Target, Golgi-associated plant pathogenesis-related protein 1: MGKSASKQFAEEVLKVHNDYRKKHGVPPLKLCKKLNRGAQQYAEELATTRVLKHSSESANGKCGENLAWASYDQSGKDVADRWYSEIKNYSFQNPGFSSRTGHFTAMVWKNTKKMGVGKASASDGSTFVVARYDPAGNVVNPGYYEENVLPPRK

Starting design, a 70-residue minibinder: ENFFLVKRFPPTRIRIRHEGYTIEITIEAFILRSKEDPSKSILVINIHIRYFDENGNVIREDSQVLYIRQ

In silico complex, binder last:
């Protein structure tokens, strides 16, 4: 993949994130070169192992992380839309974490400021996408979801 | 603020059979502590979900991470 193609993918994913964030009344994210490099490197690791597990960087609390896999190549819009579609499972009246909503809440987390994105293809044609967020979302202590996951504006 | 890993719990694995397929849930937990303030810690929980068909092939896979500040 050429240099401009990976940057174009990251910009596509960012644009869709910021379109959704605007609907939720939260500030836009900015791409971070360091987060992009880390996300790309981890996507390449996932393409080798083919196991969709969160990275040590996420486990060490250094960034938040969304992962995606498909048996085919996906656009940045498709991946972001799939993560965001978890909103249908989220209750704004009972805010909090659920395994069915964690990608959505990471995308719209108010206090997250920066993101990075990477994509890699495995030899069988499947693709792995990694998005990273700084500061990390999905902090489940009381009050955090109320403050960070706002309902969509009308 | 700088956090370092102080504990990793053994993974917990749960398997559920449902109408010919199997759902496997693996939960991993880690405790991190602040270098600057040893009274601050973070519990990190990773959730990894695999769906298997009757032949044992993985047909769907998902991962989630969450953080609990202490």
């Amino acid at each position: 993949m050429g240099k401009s193609a990976s940057k174009q993918f990251a910009e596509e994913v960012l644009k869709v994130h910021n379109d959704y964030r605007k609907k939720h009344g939260v500030p836009p994210l900015k791409l971070c070169k360091k987060l992009n490099r880390g996300a790309q490197q981890y996507a390449e690791e996932l393409a080798t192992t083919r196991v969709l597990k969160h990275s040590s960087e996420s486990a060490n609390g250094k960034c938040g992380e969304n992962l995606a896999w498909a048996s085919y190549d996906q656009s940045g819009k498709d991946v972001a839309d799939r993560w965001y579609s978890e909103i249908k499972n989220y209750s704004f009246q009972n805010p909090g974490f659920s395994s069915r909503t964690g990608h959505f809440t990471a995308m719209v987390w108010k206090n997250t400021k920066k993101m990075g994105v990477g994509k890699a293809s495995a030899s069988d044609g499947s693709t792995f996408v990694v998005a990273r967020y700084d500061p990390a979302g999905n902090v489940v202590n009381p009050g955090y979801y109320e403050e960070n996951v706002l309902p969509p504006r009308k | 603020e700088n956090f370092f890993l102080v504990k990793r719990f053994p993974p917990t694995r749960i398997r559920i059979r449902h109408e010919g397929y199997t759902i496997e849930i693996t939960i991993e937990a880690f405790i991190l502590r602040s270098k600057e303030d040893p009274s601050k810690s973070i519990l990190v929980i990773n959730i990894h979900i695999r769906y298997f068909d009757e032949n044992g092939n993985v047909i769907r896979e998902d991962s989630q991470v969450l953080y609990i500040r202490q």

The binder met the target mainly through its fifth strand, which ran past target Leu52, His54 and His103 and made backbone hydrogen bonds with the target loop from Asn138 to Asn141. Its third and fourth strands added contacts with target Ala59, Asn60 and Phe97. All structures and outcomes here were computed, so the rankings reflect predictions and not measured affinities.

The first step changed binder valine 44 to leucine, serine 63 to proline and isoleucine 68 to serine. Val44 had touched target Ala59, and Ile68 target Val140. Ser63 had rested against target His54 and hydrogen bonded to target Leu52 and His103. The variant ranked far worse, with no reliable placement on the target. Proline lacks a backbone NH and generally suits strands poorly, but its effect could not be separated from the other substitutions.

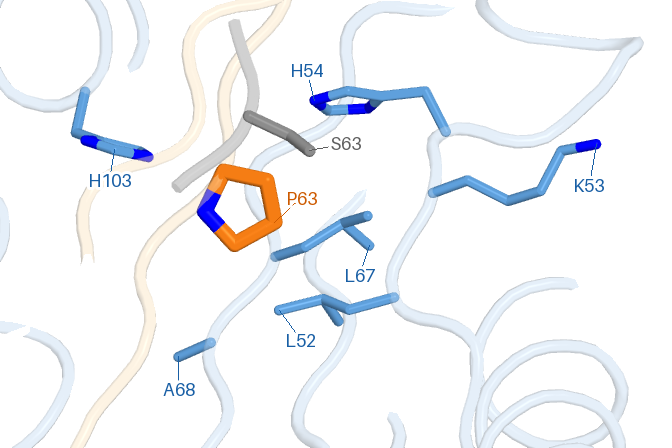
Serine 63 to proline, with the old side chain in gray, the new one in orange and target residues, including Leu52, His54 and His103, in blue. In every panel, a dashed line is a polar contact in that particular model; the text counts only contacts that most of the models share.

The second step, again from the starting design, changed tyrosine 67 to glutamate in the fifth strand. The tyrosine had lain against target Gly61, Ala136 and Val139 and hydrogen bonded to target Ser58 and Cys63, while its backbone paired with target Asn138 and Val140. This also ranked far worse. No trustworthy complex emerged, possibly because a negative charge was unwelcome among backbone carbonyls and nonpolar groups.

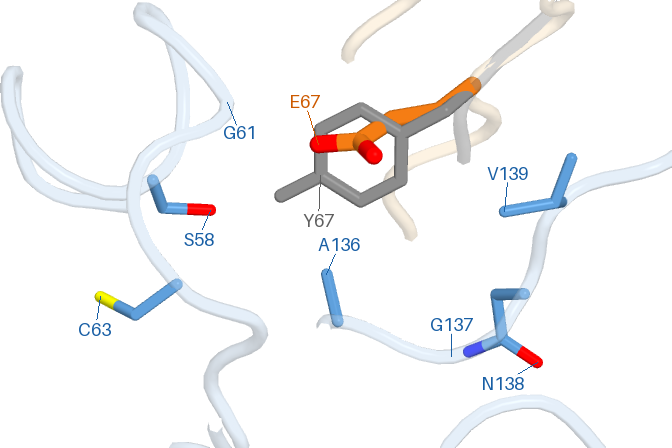
Tyrosine 67 to glutamate, laid onto the earlier pose, near target Ser58, Gly61, Cys63 and Val139.

Next, binder serine 63 was changed to aspartate, replacing the small side chain beside target Leu52, His54 and His103. The design ranked worse than the baseline, and its binding mode was uncertain. Aspartate is larger than serine and costly to strip of water, and either property could have mattered so close to the target.

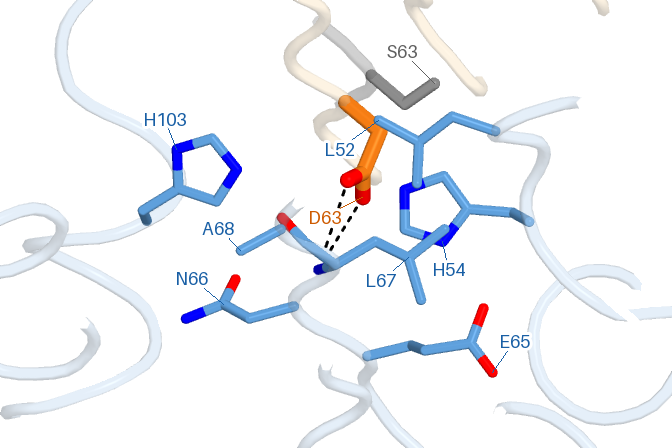
Serine 63 to aspartate, with target Leu52, His54, Leu67 and His103.

The fourth step changed glutamine 64 to glutamate. This fifth-strand residue had contacted target Phe97, Ser99 and Gly102, with hydrogen bonds to target Ser99, His103 and, through its backbone, His54. The result ranked far worse and could not be placed with confidence. Since the two side chains have nearly the same shape, the added charge was a likely cause.

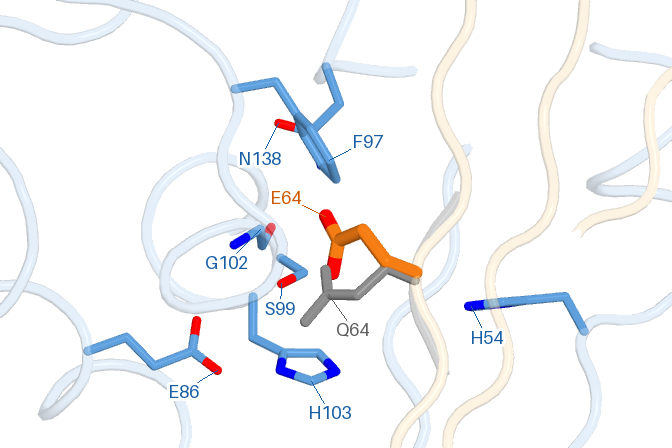
Glutamine 64 to glutamate, overlaid on the earlier pose, among target Glu86, Phe97, Ser99 and His103.

In the fourth strand, isoleucine 47 to leucine altered a residue that had leaned on target Phe97. It ranked better and became the baseline. Leu47 reached target Ser99 as well as Phe97, and the whole binder shifted. Binder Asn46 met target His54, binder Ile59 paired backbones with target Ser71, and binder Arg60 reached target Ala70, while binder Glu61 and Ser63 lost their hydrogen bonds to target Leu52. Leucine's different branching may have allowed a seating that engaged more of the fifth strand.

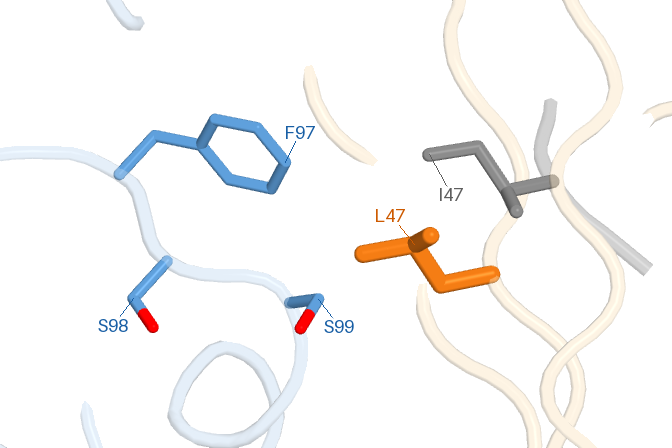
Isoleucine 47 to leucine, beside target Phe97, Ser98 and Ser99.

On that baseline, the sixth step changed serine 63 to histidine. The serine now sat against target His54 and Leu67, paired backbones with that leucine, and hydrogen bonded to target His54 and His103. Histidine ranked far worse, leaving no dependable pose to inspect. Its ring probably needed more room than the closely paired strands allowed.

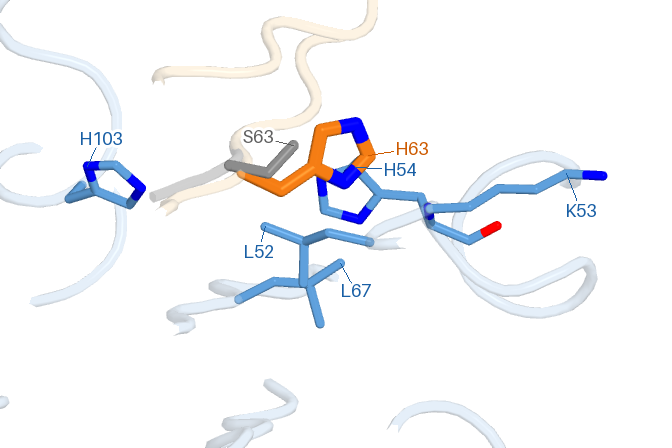
Serine 63 to histidine, with target Leu52, His54, Leu67 and His103.

The seventh step changed arginine 60 to methionine, early in the fifth strand. The arginine had contacted target Ala70, Tyr72 and Arg82, hydrogen bonding to the tyrosine but placing its positive charge near that of Arg82. The substitution ranked far better and was carried forward. Met60 touched the same residues without the hydrogen bond. The likely benefit was that it kept a long, flexible side chain for packing while removing the charge repulsion.

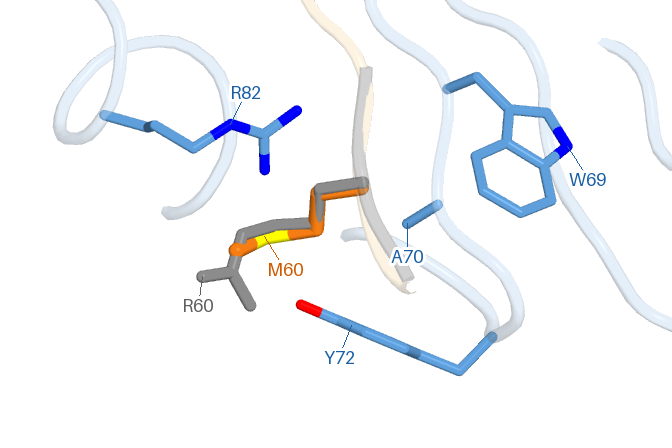
Arginine 60 to methionine, against target Ala70, Tyr72 and Arg82.

Further along the strand came aspartate 62 to tyrosine. The aspartate had formed a salt bridge with target Arg82, hydrogen bonded to target Trp83 and touched target His103. Against the new baseline, this ranked far worse. Tyr62 lay against target Ala68 and Arg82, and binder Gln64 gained a hydrogen bond to the backbone of target His103. These contacts apparently could not replace the salt bridge and the bond to the tryptophan.

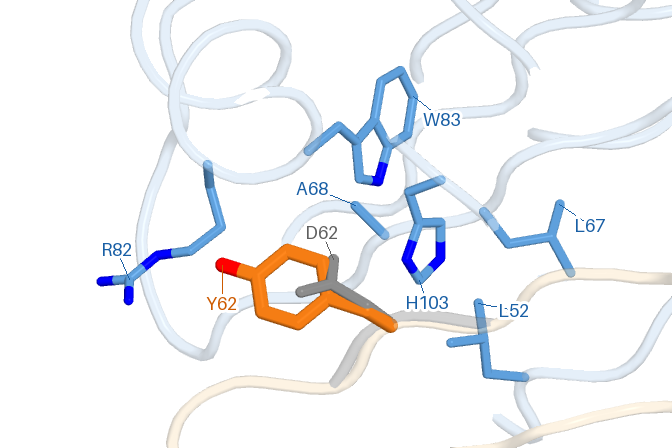
Aspartate 62 to tyrosine, near target Ala68, Arg82, Trp83 and His103.

The ninth step combined glutamine 64 to serine, leucine 66 to phenylalanine and tyrosine 67 to glutamine. Gln64 had hydrogen bonded to target His54, Gly102 and His103, and Leu66 had touched target Phe97, Asn138 and Val140. The Tyr67 side chain had reached target Ser58, Gly61, Cys63 and Ala136. Together they ranked better, and all three entered the baseline.

Ser64 stayed against target Gly102 and His103, with its backbone bonded to target His54 and His103. Phe66 kept the leucine's neighbors and added target Gly102 and Tyr145. Gln67 retained the backbone pairing and hydrogen bonded to the backbone of target Ser58 and Ala59, while binder Ile42 picked up target Asn60. A larger ring at 66 may have fitted well beside a smaller residue at 64, though no single substitution could be credited.

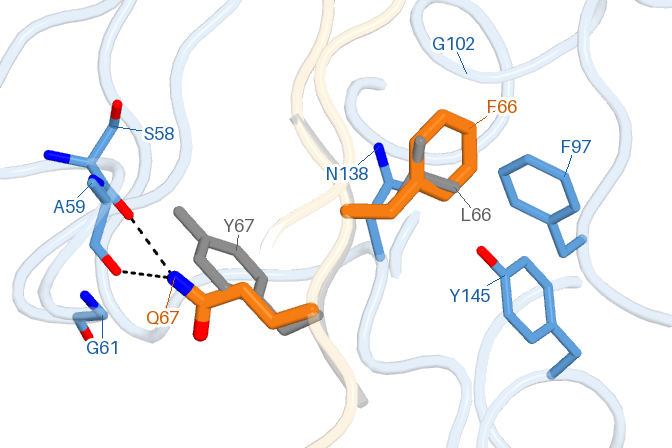
Tyrosine 67 to glutamine and leucine 66 to phenylalanine, with target Ser58, Ala59, Phe97 and Tyr145.

The tenth step changed phenylalanine 3, leucine 47 and serine 64 each to alanine. Phe3, in the first strand, had touched target Asn60. Leu47 had covered target Phe97 and Ser99, and Ser64 had sat against target Gly102 and His103. The ranking was essentially unchanged, so the baseline stayed. Ala3 only grazed its former partner and Ala47 kept just target Ser99, but Ala64 preserved the serine's contacts, suggesting that the hydroxyl was dispensable. Binder Ile27 also reached target Ser99, and binder Gln67 traded its side-chain hydrogen bonds for contact with target Val139.

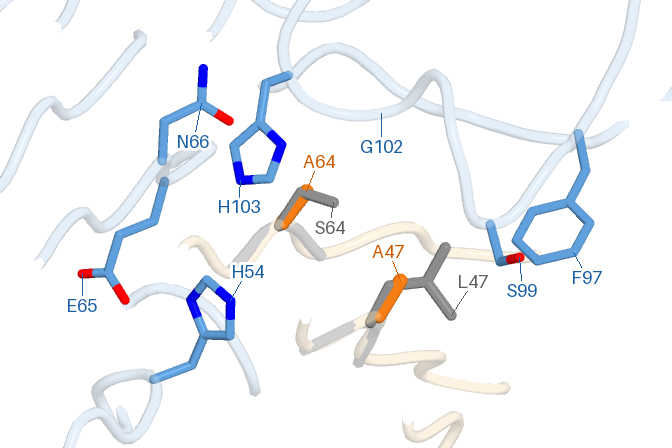
Serine 64 to alanine and leucine 47 to alanine, with target Phe97, Ser99, Gly102 and His103.

Then came asparagine 46 to valine, valine 58 to threonine and glutamine 67 to alanine. Asn46 had touched target His54, the loop residue Val58 had brushed target Trp69 and Ser71, and Gln67 had bonded to target Ser58 and Ala59. This design ranked about level with the baseline and was not kept. Val46 still met target His54, Thr58 rested on target Trp69, and binder Ser63 gained a backbone hydrogen bond to target His54. Ala67 lost the side-chain bonds but still paired with target Asn138 and Val140, so its backbone seemed to matter most in this setting.

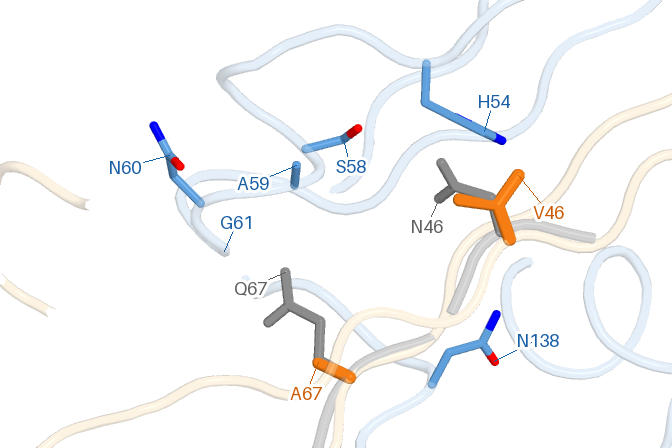
Glutamine 67 to alanine and asparagine 46 to valine, near target His54, Ser58, Ala59 and Asn138.

The twelfth step changed serine 63 to alanine, removing a hydroxyl that had bonded to target His54. It ranked about the same, and serine was retained. Ala63 touched target Leu52, His54 and Leu67 and kept its backbone hydrogen bonds, while binder His48 gained one to target Leu52. Set beside the aspartate and histidine results, this suggested that small size mattered more than the hydroxyl.

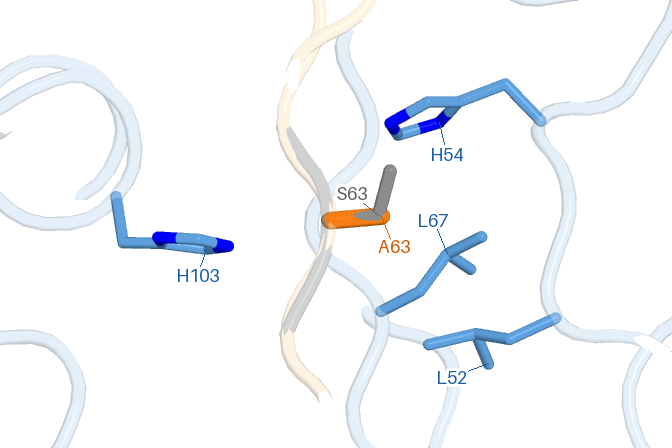
Serine 63 to alanine, among target Leu52, His54, Leu67 and His103.

The next step changed isoleucine 42 to lysine and asparagine 46 to aspartate in the fourth strand, along with phenylalanine 66 to glutamine. Ile42 had touched target Asn60, Asn46 target His54, and Phe66 the patch around target Phe97, Val140 and Tyr145. The ranking hardly moved, and the baseline stood. Lys42 hydrogen bonded to the backbone of target Ala59 and Asn60, Asp46 stayed on target His54, and Gln66 kept only target Phe97 and Asn138. Binder Ile27 gained a contact, while binder Phe3 and Val44 lost theirs. The new hydrogen bonds may have offset the lost packing, or the ring may have mattered less than its contacts implied.

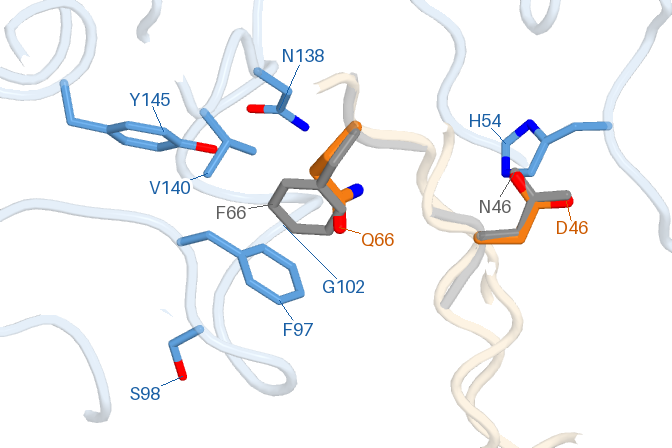
Phenylalanine 66 to glutamine and asparagine 46 to aspartate, with target His54, Phe97, Val140 and Tyr145.

The fourteenth step joined isoleucine 45 to glutamate, aspartate 62 to asparagine and serine 63 to leucine. Ile45, in the fourth strand, had rested on target Phe97. Asp62 had engaged target Arg82 and Trp83, and Ser63 had fitted against target His54 and Leu67. The combination ranked far worse and gave no credible pose. A charge beside an aromatic ring, a lost salt bridge and crowding at position 63 were all plausible causes.

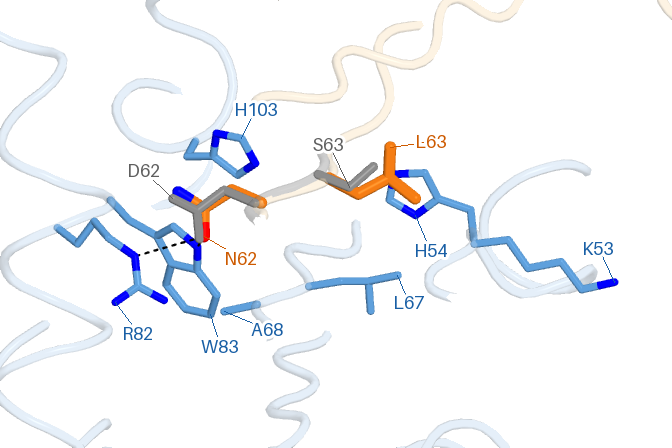
Serine 63 to leucine and aspartate 62 to asparagine, near target His54, Leu67, Arg82 and Trp83.

In the third strand, leucine 32 to lysine replaced a side chain that had touched target Ala59. The variant ranked roughly even with the baseline and was not adopted. Lys32 hydrogen bonded to target Asn60, while binder Gln67 gave up its bonds to target Ser58 and Ala59 and touched target Val139. This part of the interface seemed to accept either a polar or a nonpolar contact.

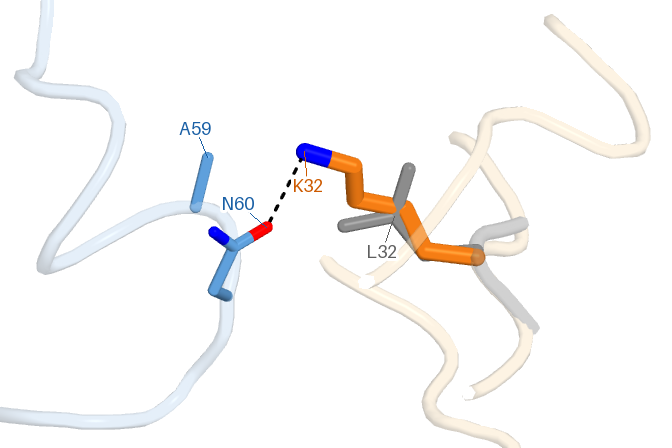
Leucine 32 to lysine, beside target Ala59 and Asn60.

The sixteenth step changed methionine 60 to arginine, serine 64 to glutamine and phenylalanine 66 to leucine, restoring the starting residues. Met60 had contacted target Ala70, Tyr72 and Arg82, Ser64 target Gly102 and His103, and Phe66 the patch around target Phe97 and Tyr145. It ranked far worse, with no reliable binding mode. Renewed repulsion from target Arg82 probably contributed. However, the variant differed from the fifth step's design only in having Gln67, which hinted that giving up Tyr67 was tolerable only with support from the other substitutions.

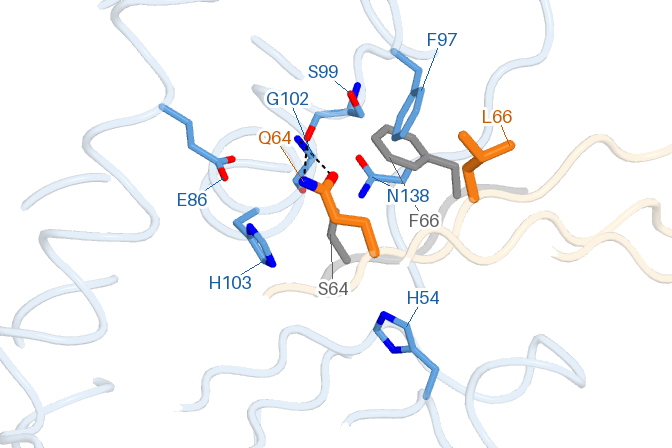
Serine 64 to glutamine and phenylalanine 66 to leucine, with target Phe97, Gly102, His103 and Asn138.

The best design overall came from the ninth step and carried Leu47, Met60, Ser64, Phe66 and Gln67. It ranked far better than the start, and its interface was predicted with confidence.

Its sequence: ENFFLVKRFPPTRIRIRHEGYTIEITIEAFILRSKEDPSKSILVINLHIRYFDENGNVIMEDSSVFQIRQ

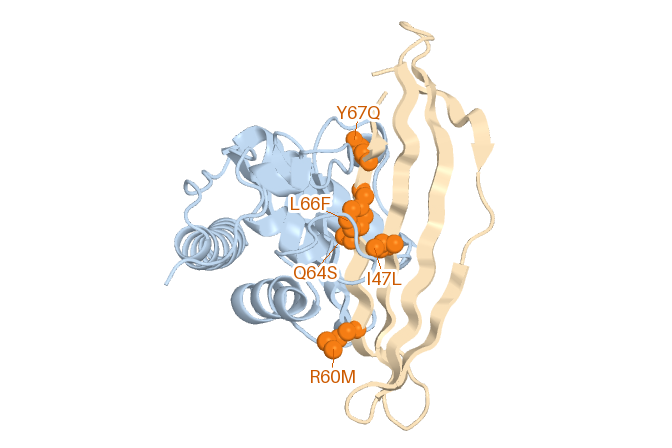
The whole final complex, with the target in pale blue, the binder in pale orange and side chains that differ from the start as orange spheres.

The predictions favored a binder whose strand from positions 59 to 69 carried the interface, pairing backbones with target Ser71, Trp69, Leu67, Asn138 and Val140. Near target Arg82, they preferred an uncharged packing residue such as methionine at binder position 60, and aspartate at 62. Position 63 called for serine or alanine, and both also suited 64. Leucine was preferred to isoleucine at 47, against target Phe97 and Ser99. Phenylalanine at 66 reached across to target Tyr145, although glutamine there was tolerated alongside other substitutions. In the improved background, position 67 accepted glutamine or alanine with its backbone pairing intact.

The predictions disfavored a positive charge at binder position 60, replacing the carboxylate at 62, larger side chains at 63, and glutamate at 64 or 67.